The target was a DUF4404 domain-containing protein from Gammaproteobacteria.

Target sequence: MTEETLLERAQALRDELEKASNIDAEKSYLVGSLLSEIVVHATSDEEGEKEPAEKYSDSLRNQVAHFEADHPKIAGMIESLATMLSNLGI

Starting nanobody, numbered sequentially along the chain: QVQLVESGGGLVQAGGSLRLSCAASGSISSFNTVGWYRQAPGKQRELVAAILSNGNTYYADSVKGRFTLSRDNAKNTVYLQMNSLKPEDTAVYYCNVNSLRSYWGQGTQVTVSS

All structures and binding effects described here were computed, and none was measured.

## Mutant 1: L52I, Y58E, S102N

In the starting nanobody, the first baseline, L52 rested against target A25 and Y29, Y58 against A25 and E26, and S102 against S36 and E37. With L52I, Y58E and S102N, the predicted grip on the target loosened sharply. No reliable pose emerged. Y58E may have put a negative charge beside target E26, although the three replacements could not be judged separately.

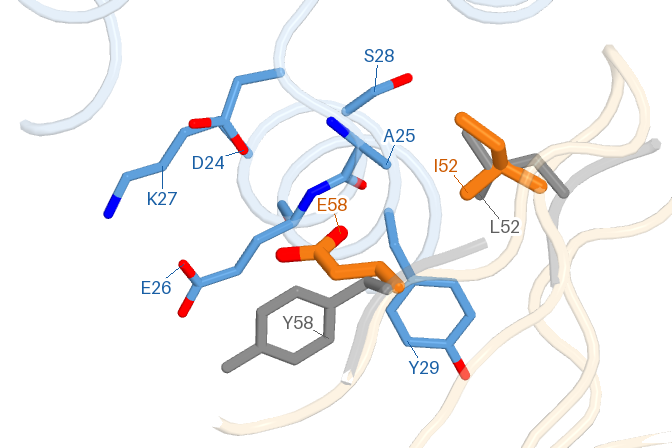
L52I and Y58E laid onto the earlier pose near target A25, E26 and Y29, with old side chains gray, new ones orange and target residues blue. Throughout, dashed lines are the polar contacts of just the one model drawn; the text follows the consensus of the predictions, so the two can differ.

## Mutant 2: G35Y, S99R

The backbone of binder G35 hydrogen-bonded to target Y29, and that of S99 to R14 and S36. When G35Y and S99R were applied, predicted binding went down, and the binder's placement became uncertain. A ring in place of glycine may have crowded Y29, while arginine may have been repelled by R14.

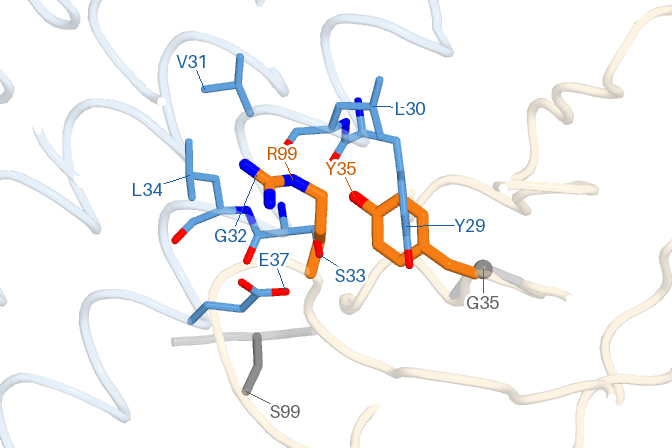
G35Y and S99R superimposed on the earlier pose, with target Y29, G32 and S33.

## Mutant 3: F31H, N56Q

Binder F31 had no consistent target contact, and N56 only grazed target A25. Our model estimated that F31H with N56Q greatly boosted binding.

H31 brushed target E18, while Q56 lay against A25 and hydrogen-bonded to the backbone of I23. Binder S53 also settled against E18, and the N96 backbone gained a hydrogen bond to Y29. Glutamine's extra methylene plausibly let its amide reach the target's loop, though histidine may have shared the credit. This mutant became the baseline.

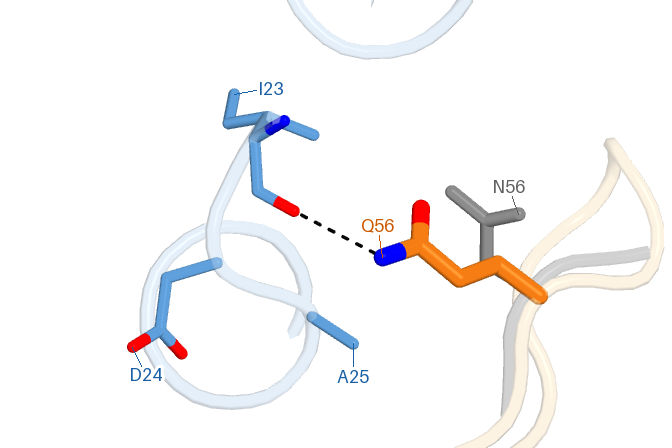
N56Q beside target I23, D24 and A25.

## Mutant 4: N98P, S102N

In CDR3, binder N98 hydrogen-bonded to target Y29 and touched S33 and S36. Binder S102 lay against S36 and E37, with a backbone-to-backbone hydrogen bond to S36. The modelled grip of the N98P, S102N mutant weakened greatly, and no dependable pose was found. Proline removed an amide and restricted the backbone, which this version of the loop may not have accommodated.

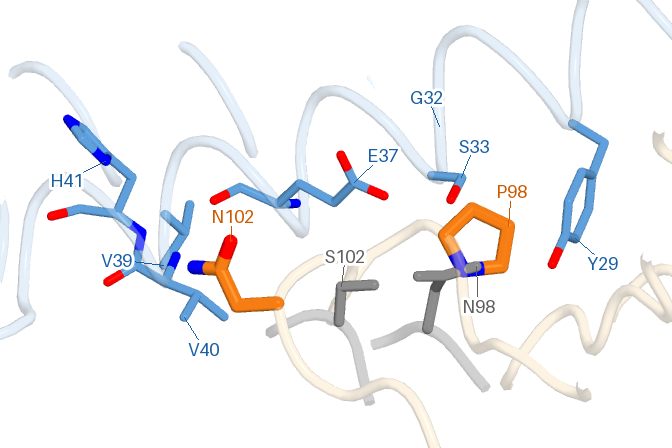
N98P and S102N laid onto the earlier pose near target Y29, S33 and E37.

## Mutant 5: N96M, N98P, S102N

The same pair was joined by N96M, at a binder residue that hydrogen-bonded to target Y29 and S33. With all three applied, predicted binding fell far below the baseline.

This time a pose was defined: M96 leaned on target Y29, P98 covered Y29, G32 and S33, and N102 hydrogen-bonded to S33. CDR2 gained hydrogen bonds to the backbone of target A20 and N22, but binder L100 left V39 and R101 lost its bond to T43. The new contacts apparently did not repay the lost ones.

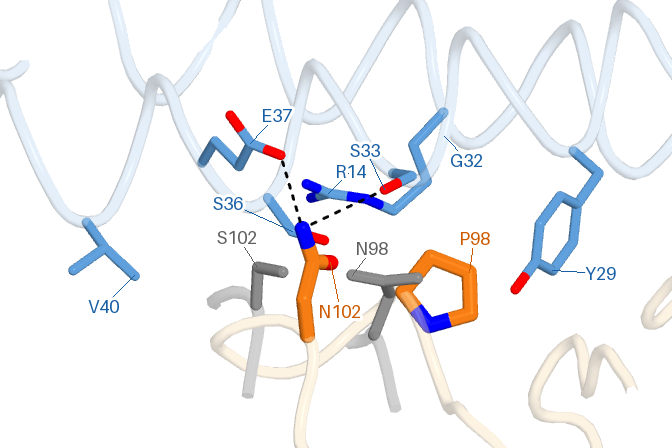
N98P and S102N with target Y29, G32, S33 and S36.

## Mutant 6: L52I, N98E

Binder L52 touched target A25 and Y29, while N98 bonded to Y29 and sat against S33 and S36. The model estimated that L52I with N98E severely diminished binding, and it could not place the binder with confidence. Isoleucine branches closer to the backbone than leucine and may have fitted poorly, while glutamate may have buried an unpaired charge.

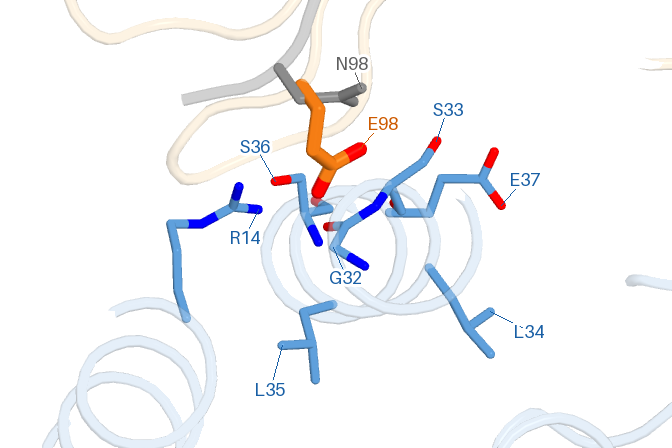
N98E superimposed on the earlier pose near target G32, S33 and S36.

## Mutant 7: G35W, L52Y, L100F

Binder G35 and L52 both contacted target Y29, L52 also met A25, and L100 rested on V39. With G35W, L52Y and L100F, the computed grip loosened markedly. The pose was unresolved. Every replacement added an aromatic ring, and the likeliest difficulty was too much bulk around target Y29.

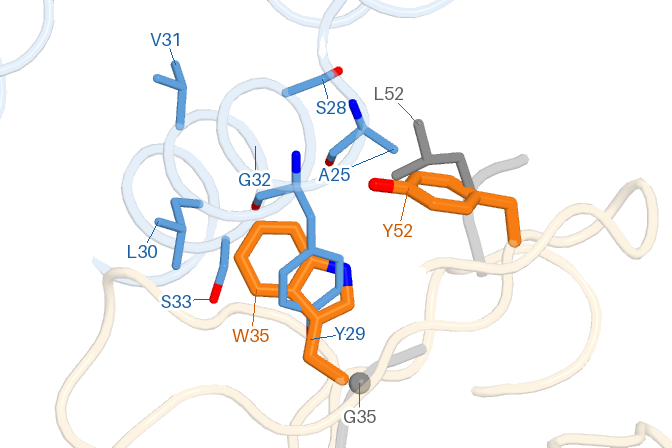
G35W and L52Y laid onto the earlier pose around target A25, Y29 and L30.

## Mutant 8: T33D, T57L, S102N

Binder T33 touched target Y29, T57 skimmed A25, and S102 lay along S36 and E37. When T33D, T57L and S102N were applied, predicted binding went up.

D33 stayed against Y29 and formed a salt bridge with target R14. L57 still only skimmed A25, and N102 remained beside S36 and E37 without the backbone hydrogen bond. Binder S53 no longer packed against E18. The charge pair was a plausible source of the gain, but was not tested alone. All three replacements entered the baseline, so S102N, present in several earlier setbacks, was tolerable in this company.

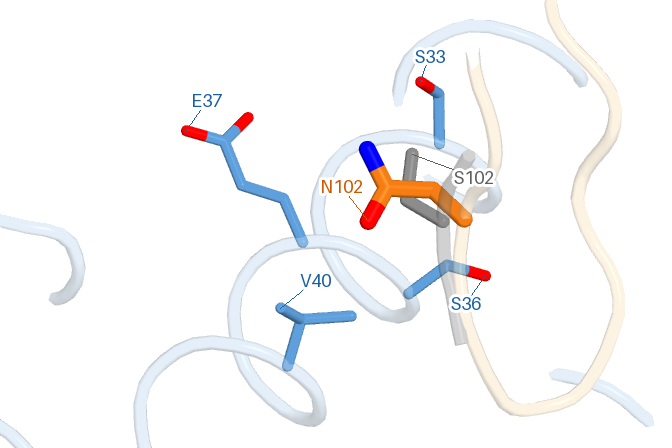
S102N beside target S33, S36, E37 and V40.

## Mutant 9: N98F, S99E

Binder N98 contacted target Y29, S33 and S36, and the S99 backbone bonded to R14 and S36. Our model estimated that N98F with S99E cut binding sharply, leaving no trustworthy pose. Glutamate might have complemented R14, but phenylalanine was perhaps too large for a position so close to the target helix.

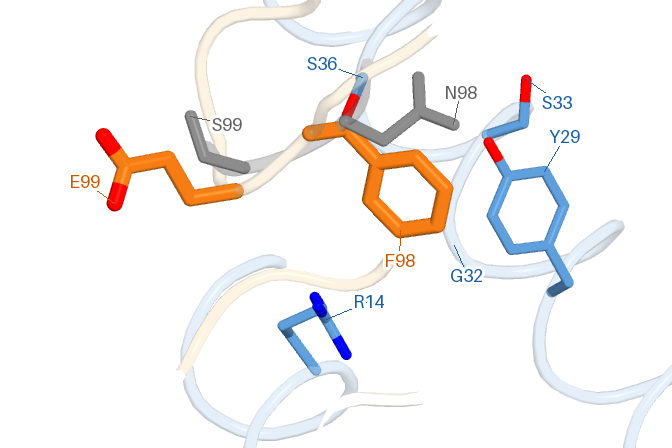
N98F and S99E with target R14, Y29, S33 and S36.

## Mutant 10: A50W, L100E

Binder A50 sat against target Y29, and L100 against V39. The predicted grip of the A50W, L100E mutant slackened greatly, with no settled binding position. Tryptophan probably took space that Y29 needed, and glutamate offered a charge to a nonpolar valine; either could have been costly.

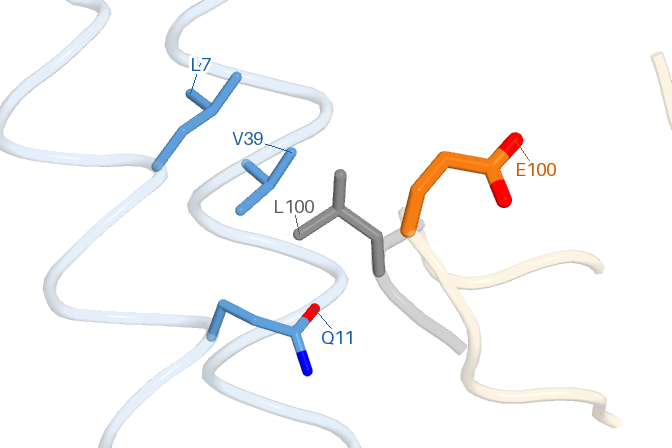
L100E superimposed on the earlier pose near target L7, Q11 and V39.

## Mutant 11: D33E, G35F

Binder D33 paired with target R14 and touched Y29, to which the G35 backbone hydrogen-bonded. With D33E and G35F applied, computed binding dropped steeply, and the pose became uncertain. Since glutamate kept the charge, suspicion fell mainly on phenylalanine, another ring where glycine had left room for Y29.

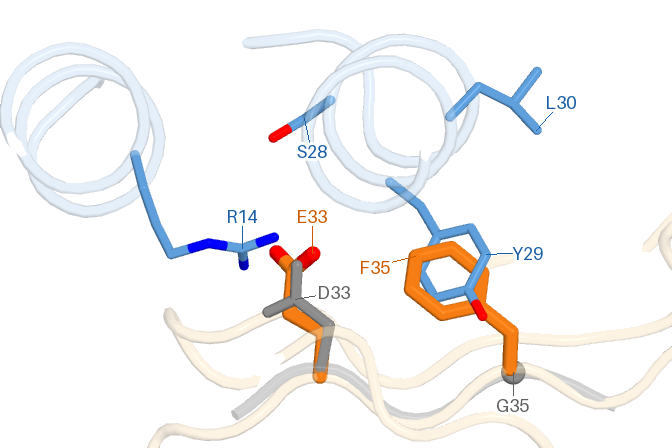
D33E and G35F laid onto the earlier pose near target R14 and Y29.

## Mutant 12: N54D, N96F, N102L

Binder N54 hydrogen-bonded to the backbone of target E18, N96 bonded to Y29 and S33, and N102 touched S36 and E37. The model estimated that N54D, N96F and N102L together greatly diminished binding. It found no convincing pose. All three amides were gone, and aspartate near E18 or a rigid ring beside Y29 may have added to the cost.

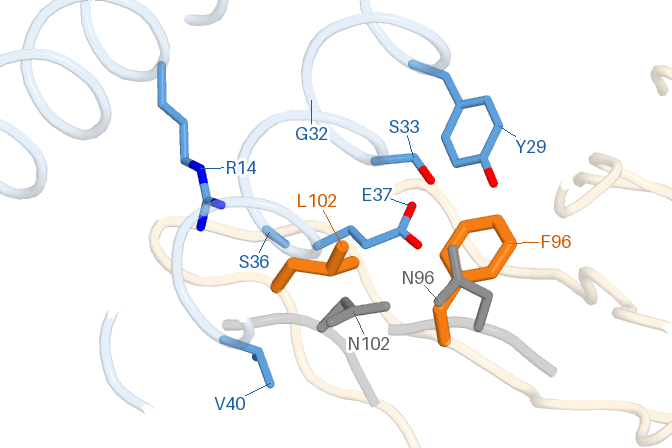
N96F and N102L with target Y29, S33, S36 and E37.

## Mutant 13: H31I, Q56R, L100P

In this baseline, binder H31 hydrogen-bonded to target E18, Q56 bonded to the I23 backbone, and L100 touched V39. With H31I, Q56R and L100P, the modelled grip became much looser, and placement was unreliable. Isoleucine could not supply histidine's hydrogen bond, arginine changed both reach and charge, and proline may have distorted CDR3. Their separate effects remained unknown.

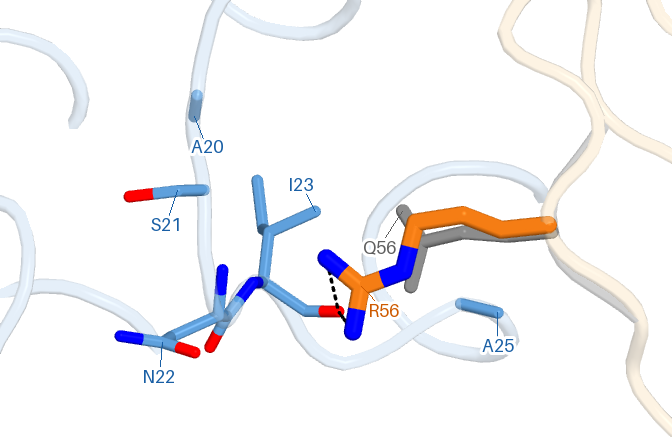
Q56R near target N22, I23 and A25.

## Mutant 14: S99T, N102M

Binder S99 bonded through its backbone to target R14 and S36, while N102 lay against S36 and E37. When S99T and N102M were applied, predicted binding went down substantially.

T99 kept only the bond to S36, and M102 merely grazed target V40. Binder D33 lost its salt bridge, and S53 and N54 lost their bonds to E18. New hydrogen bonds, including binder Y37 to target S33 and N54 to the A20 backbone, apparently did not compensate. Even modest CDR3 replacements seemed able to rearrange contacts in the other loops.

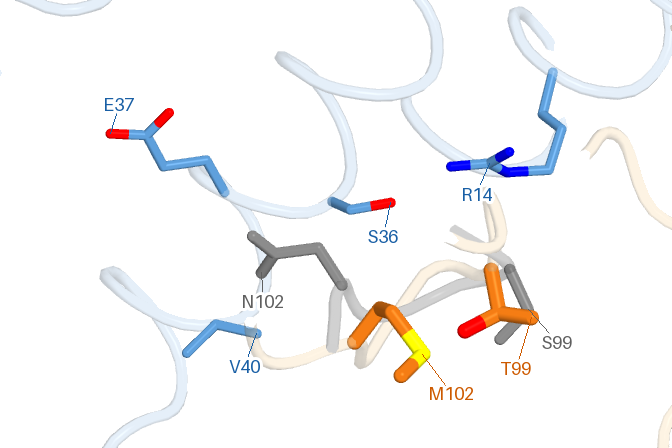
S99T and N102M with target R14, S36, E37 and V40.

## Mutant 15: G35E, R101E

The binder's G35 backbone bonded to target Y29, while R101 touched V40 and hydrogen-bonded to T43. Our model estimated that G35E with R101E strongly reduced binding, and no clear pose remained. Both replacements made the binder more negative against an acidic target. Like every other side chain tried at position 35, glutamate may also have crowded Y29.

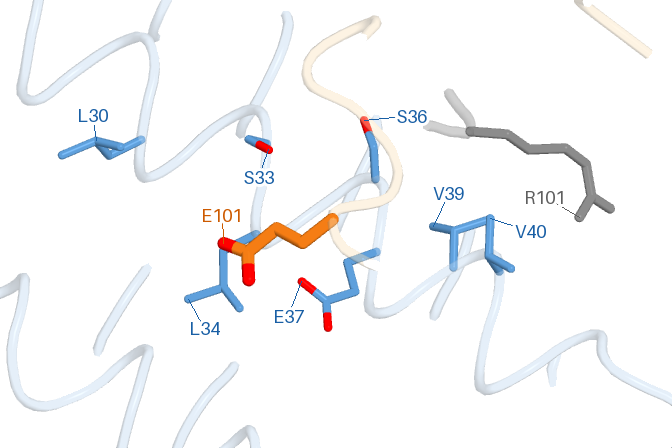
R101E superimposed on the earlier pose near target S36, E37 and V40.

## Mutant 16: S53D, N54K

Binder S53 hydrogen-bonded to target E18, and N54 to that residue's backbone. The predicted grip of the S53D, N54K mutant loosened.

K54 kept the backbone bond and lay against E18, but D53 placed a negative charge close to the same glutamate. Binder N96 also lost its bond to target S33. Repulsion at position 53 probably outweighed any help from lysine.

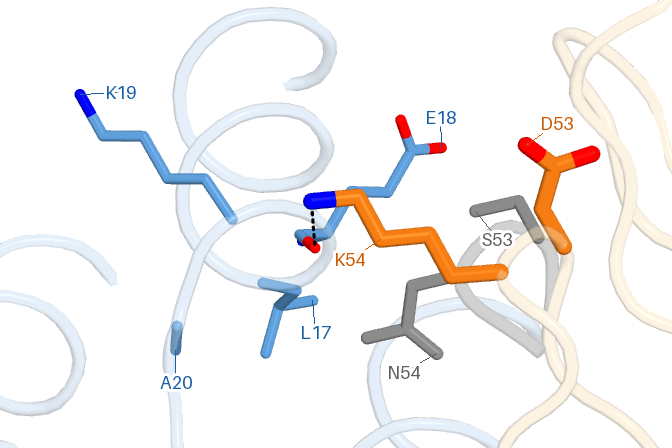
S53D and N54K beside target L17, E18, K19 and A20.

## Mutant 17: N98Y, R101S

Binder N98 met target Y29, S33 and S36, and R101 reached V40 and T43. With N98Y and R101S applied, computed binding fell heavily. The binder could not be positioned reliably. Tyrosine, like phenylalanine earlier, may have been too bulky at position 98, while serine was probably too short to keep arginine's contacts.

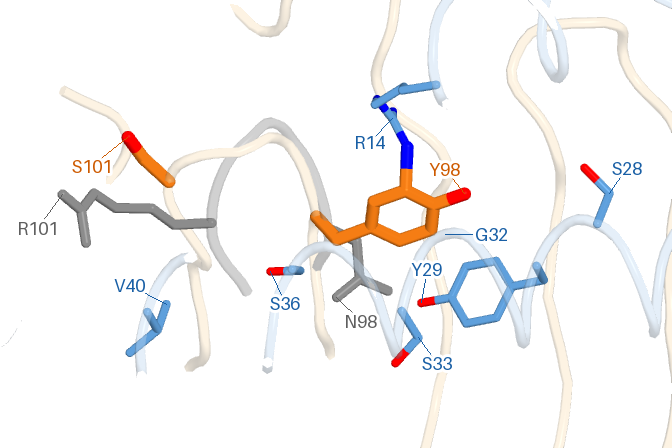
N98Y and R101S with target Y29, S33, S36 and V40.

## Mutant 18: N96M, N98P

Binder N96 hydrogen-bonded to target Y29 and S33, and N98 bonded to Y29 while touching S33 and S36. The model estimated that N96M with N98P boosted binding, and this mutant became the baseline.

M96 lay against Y29 and kept the backbone bond to it, while P98 covered Y29, G32 and S33. Binder N54 traded the backbone of target E18 for that of A20, and Q56 added a bond to the N22 backbone. The D33 salt bridge and the S53 bond to E18 disappeared. Nonpolar packing around Y29 and better contact with the target's loop may have outweighed those losses.

Mutant 5 had also carried M96, P98 and N102, and differed only in lacking T33D and T57L. The predicted value of the CDR3 replacements therefore depended on one or both of these, for reasons the contacts did not reveal.

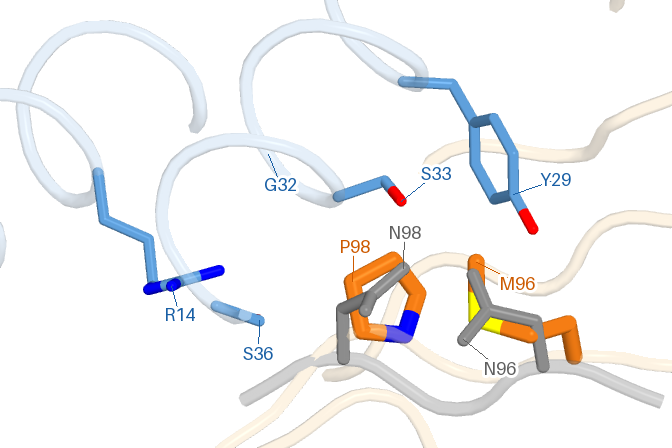
N96M and N98P with target Y29, G32 and S33.

## Mutant 19: S53W, Q56N

Binder S53 now only brushed target E18, whereas Q56 touched N22 and bonded to the backbone of N22 and I23. With S53W and Q56N, the predicted grip loosened greatly.

W53 spread across target R14, L17, E18, G32 and S33, and the pose shifted. N56 held no lasting contact, binder D33 and Y37 left Y29, and L47 left L30. Tryptophan seemed to win its contacts by displacing the central interface, while asparagine was probably too short to reach the loop.

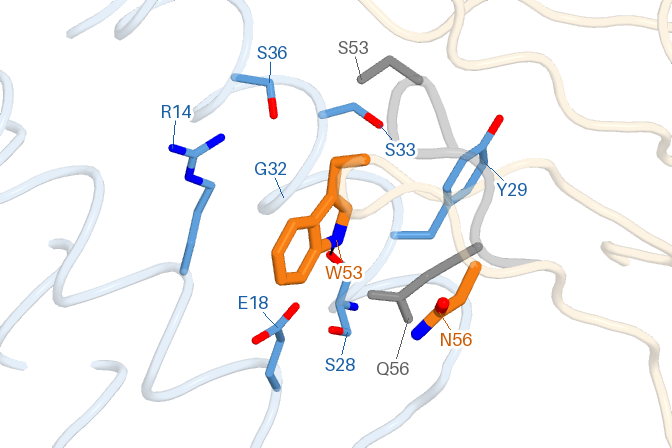
S53W and Q56N, with the old binder laid onto the new pose, near target R14, E18, Y29 and S33.

## What the target wanted from a binder

The best design was mutant 18, carrying F31H, T33D, N56Q, T57L, N96M, N98P and S102N. It had a confidently modelled interface and was predicted to bind far better than the starting nanobody.

Final sequence: QVQLVESGGGLVQAGGSLRLSCAASGSISSHNDVGWYRQAPGKQRELVAAILSNGQLYYADSVKGRFTLSRDNAKNTVYLQMNSLKPEDTAVYYCMVPSLRNYWGQGTQVTVSS

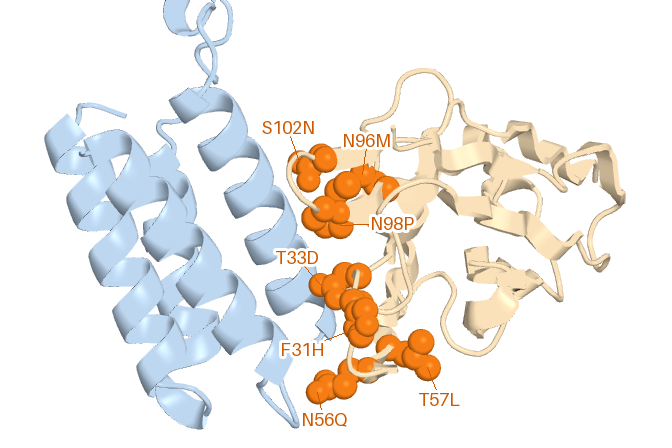
The final complex, with the target pale blue, the binder pale orange and side chains that differ from the start as orange spheres.

The predictions favored a close enclosure of target Y29, built from binder D33, L52, M96 and P98 together with framework Y37 and L47, with small G35 and A50 leaving room. Methionine and proline at 96 and 98 were favored only alongside D33 and L57. Around this center, the models preferred neutral polar groups: N54 and the longer Q56 for the backbone of target A20, N22 and I23, N102 for S33, and S99 bonding through its backbone to S36. Binder Y58 supplied a ring against target A25 and E26.

The predictions disfavored mutants with added aromatic bulk at binder positions 35, 50, 52, 53, 96 or 98, or with acidic side chains facing target E18 or E26. Because replacements always came in groups, these preferences described combinations more securely than single residues.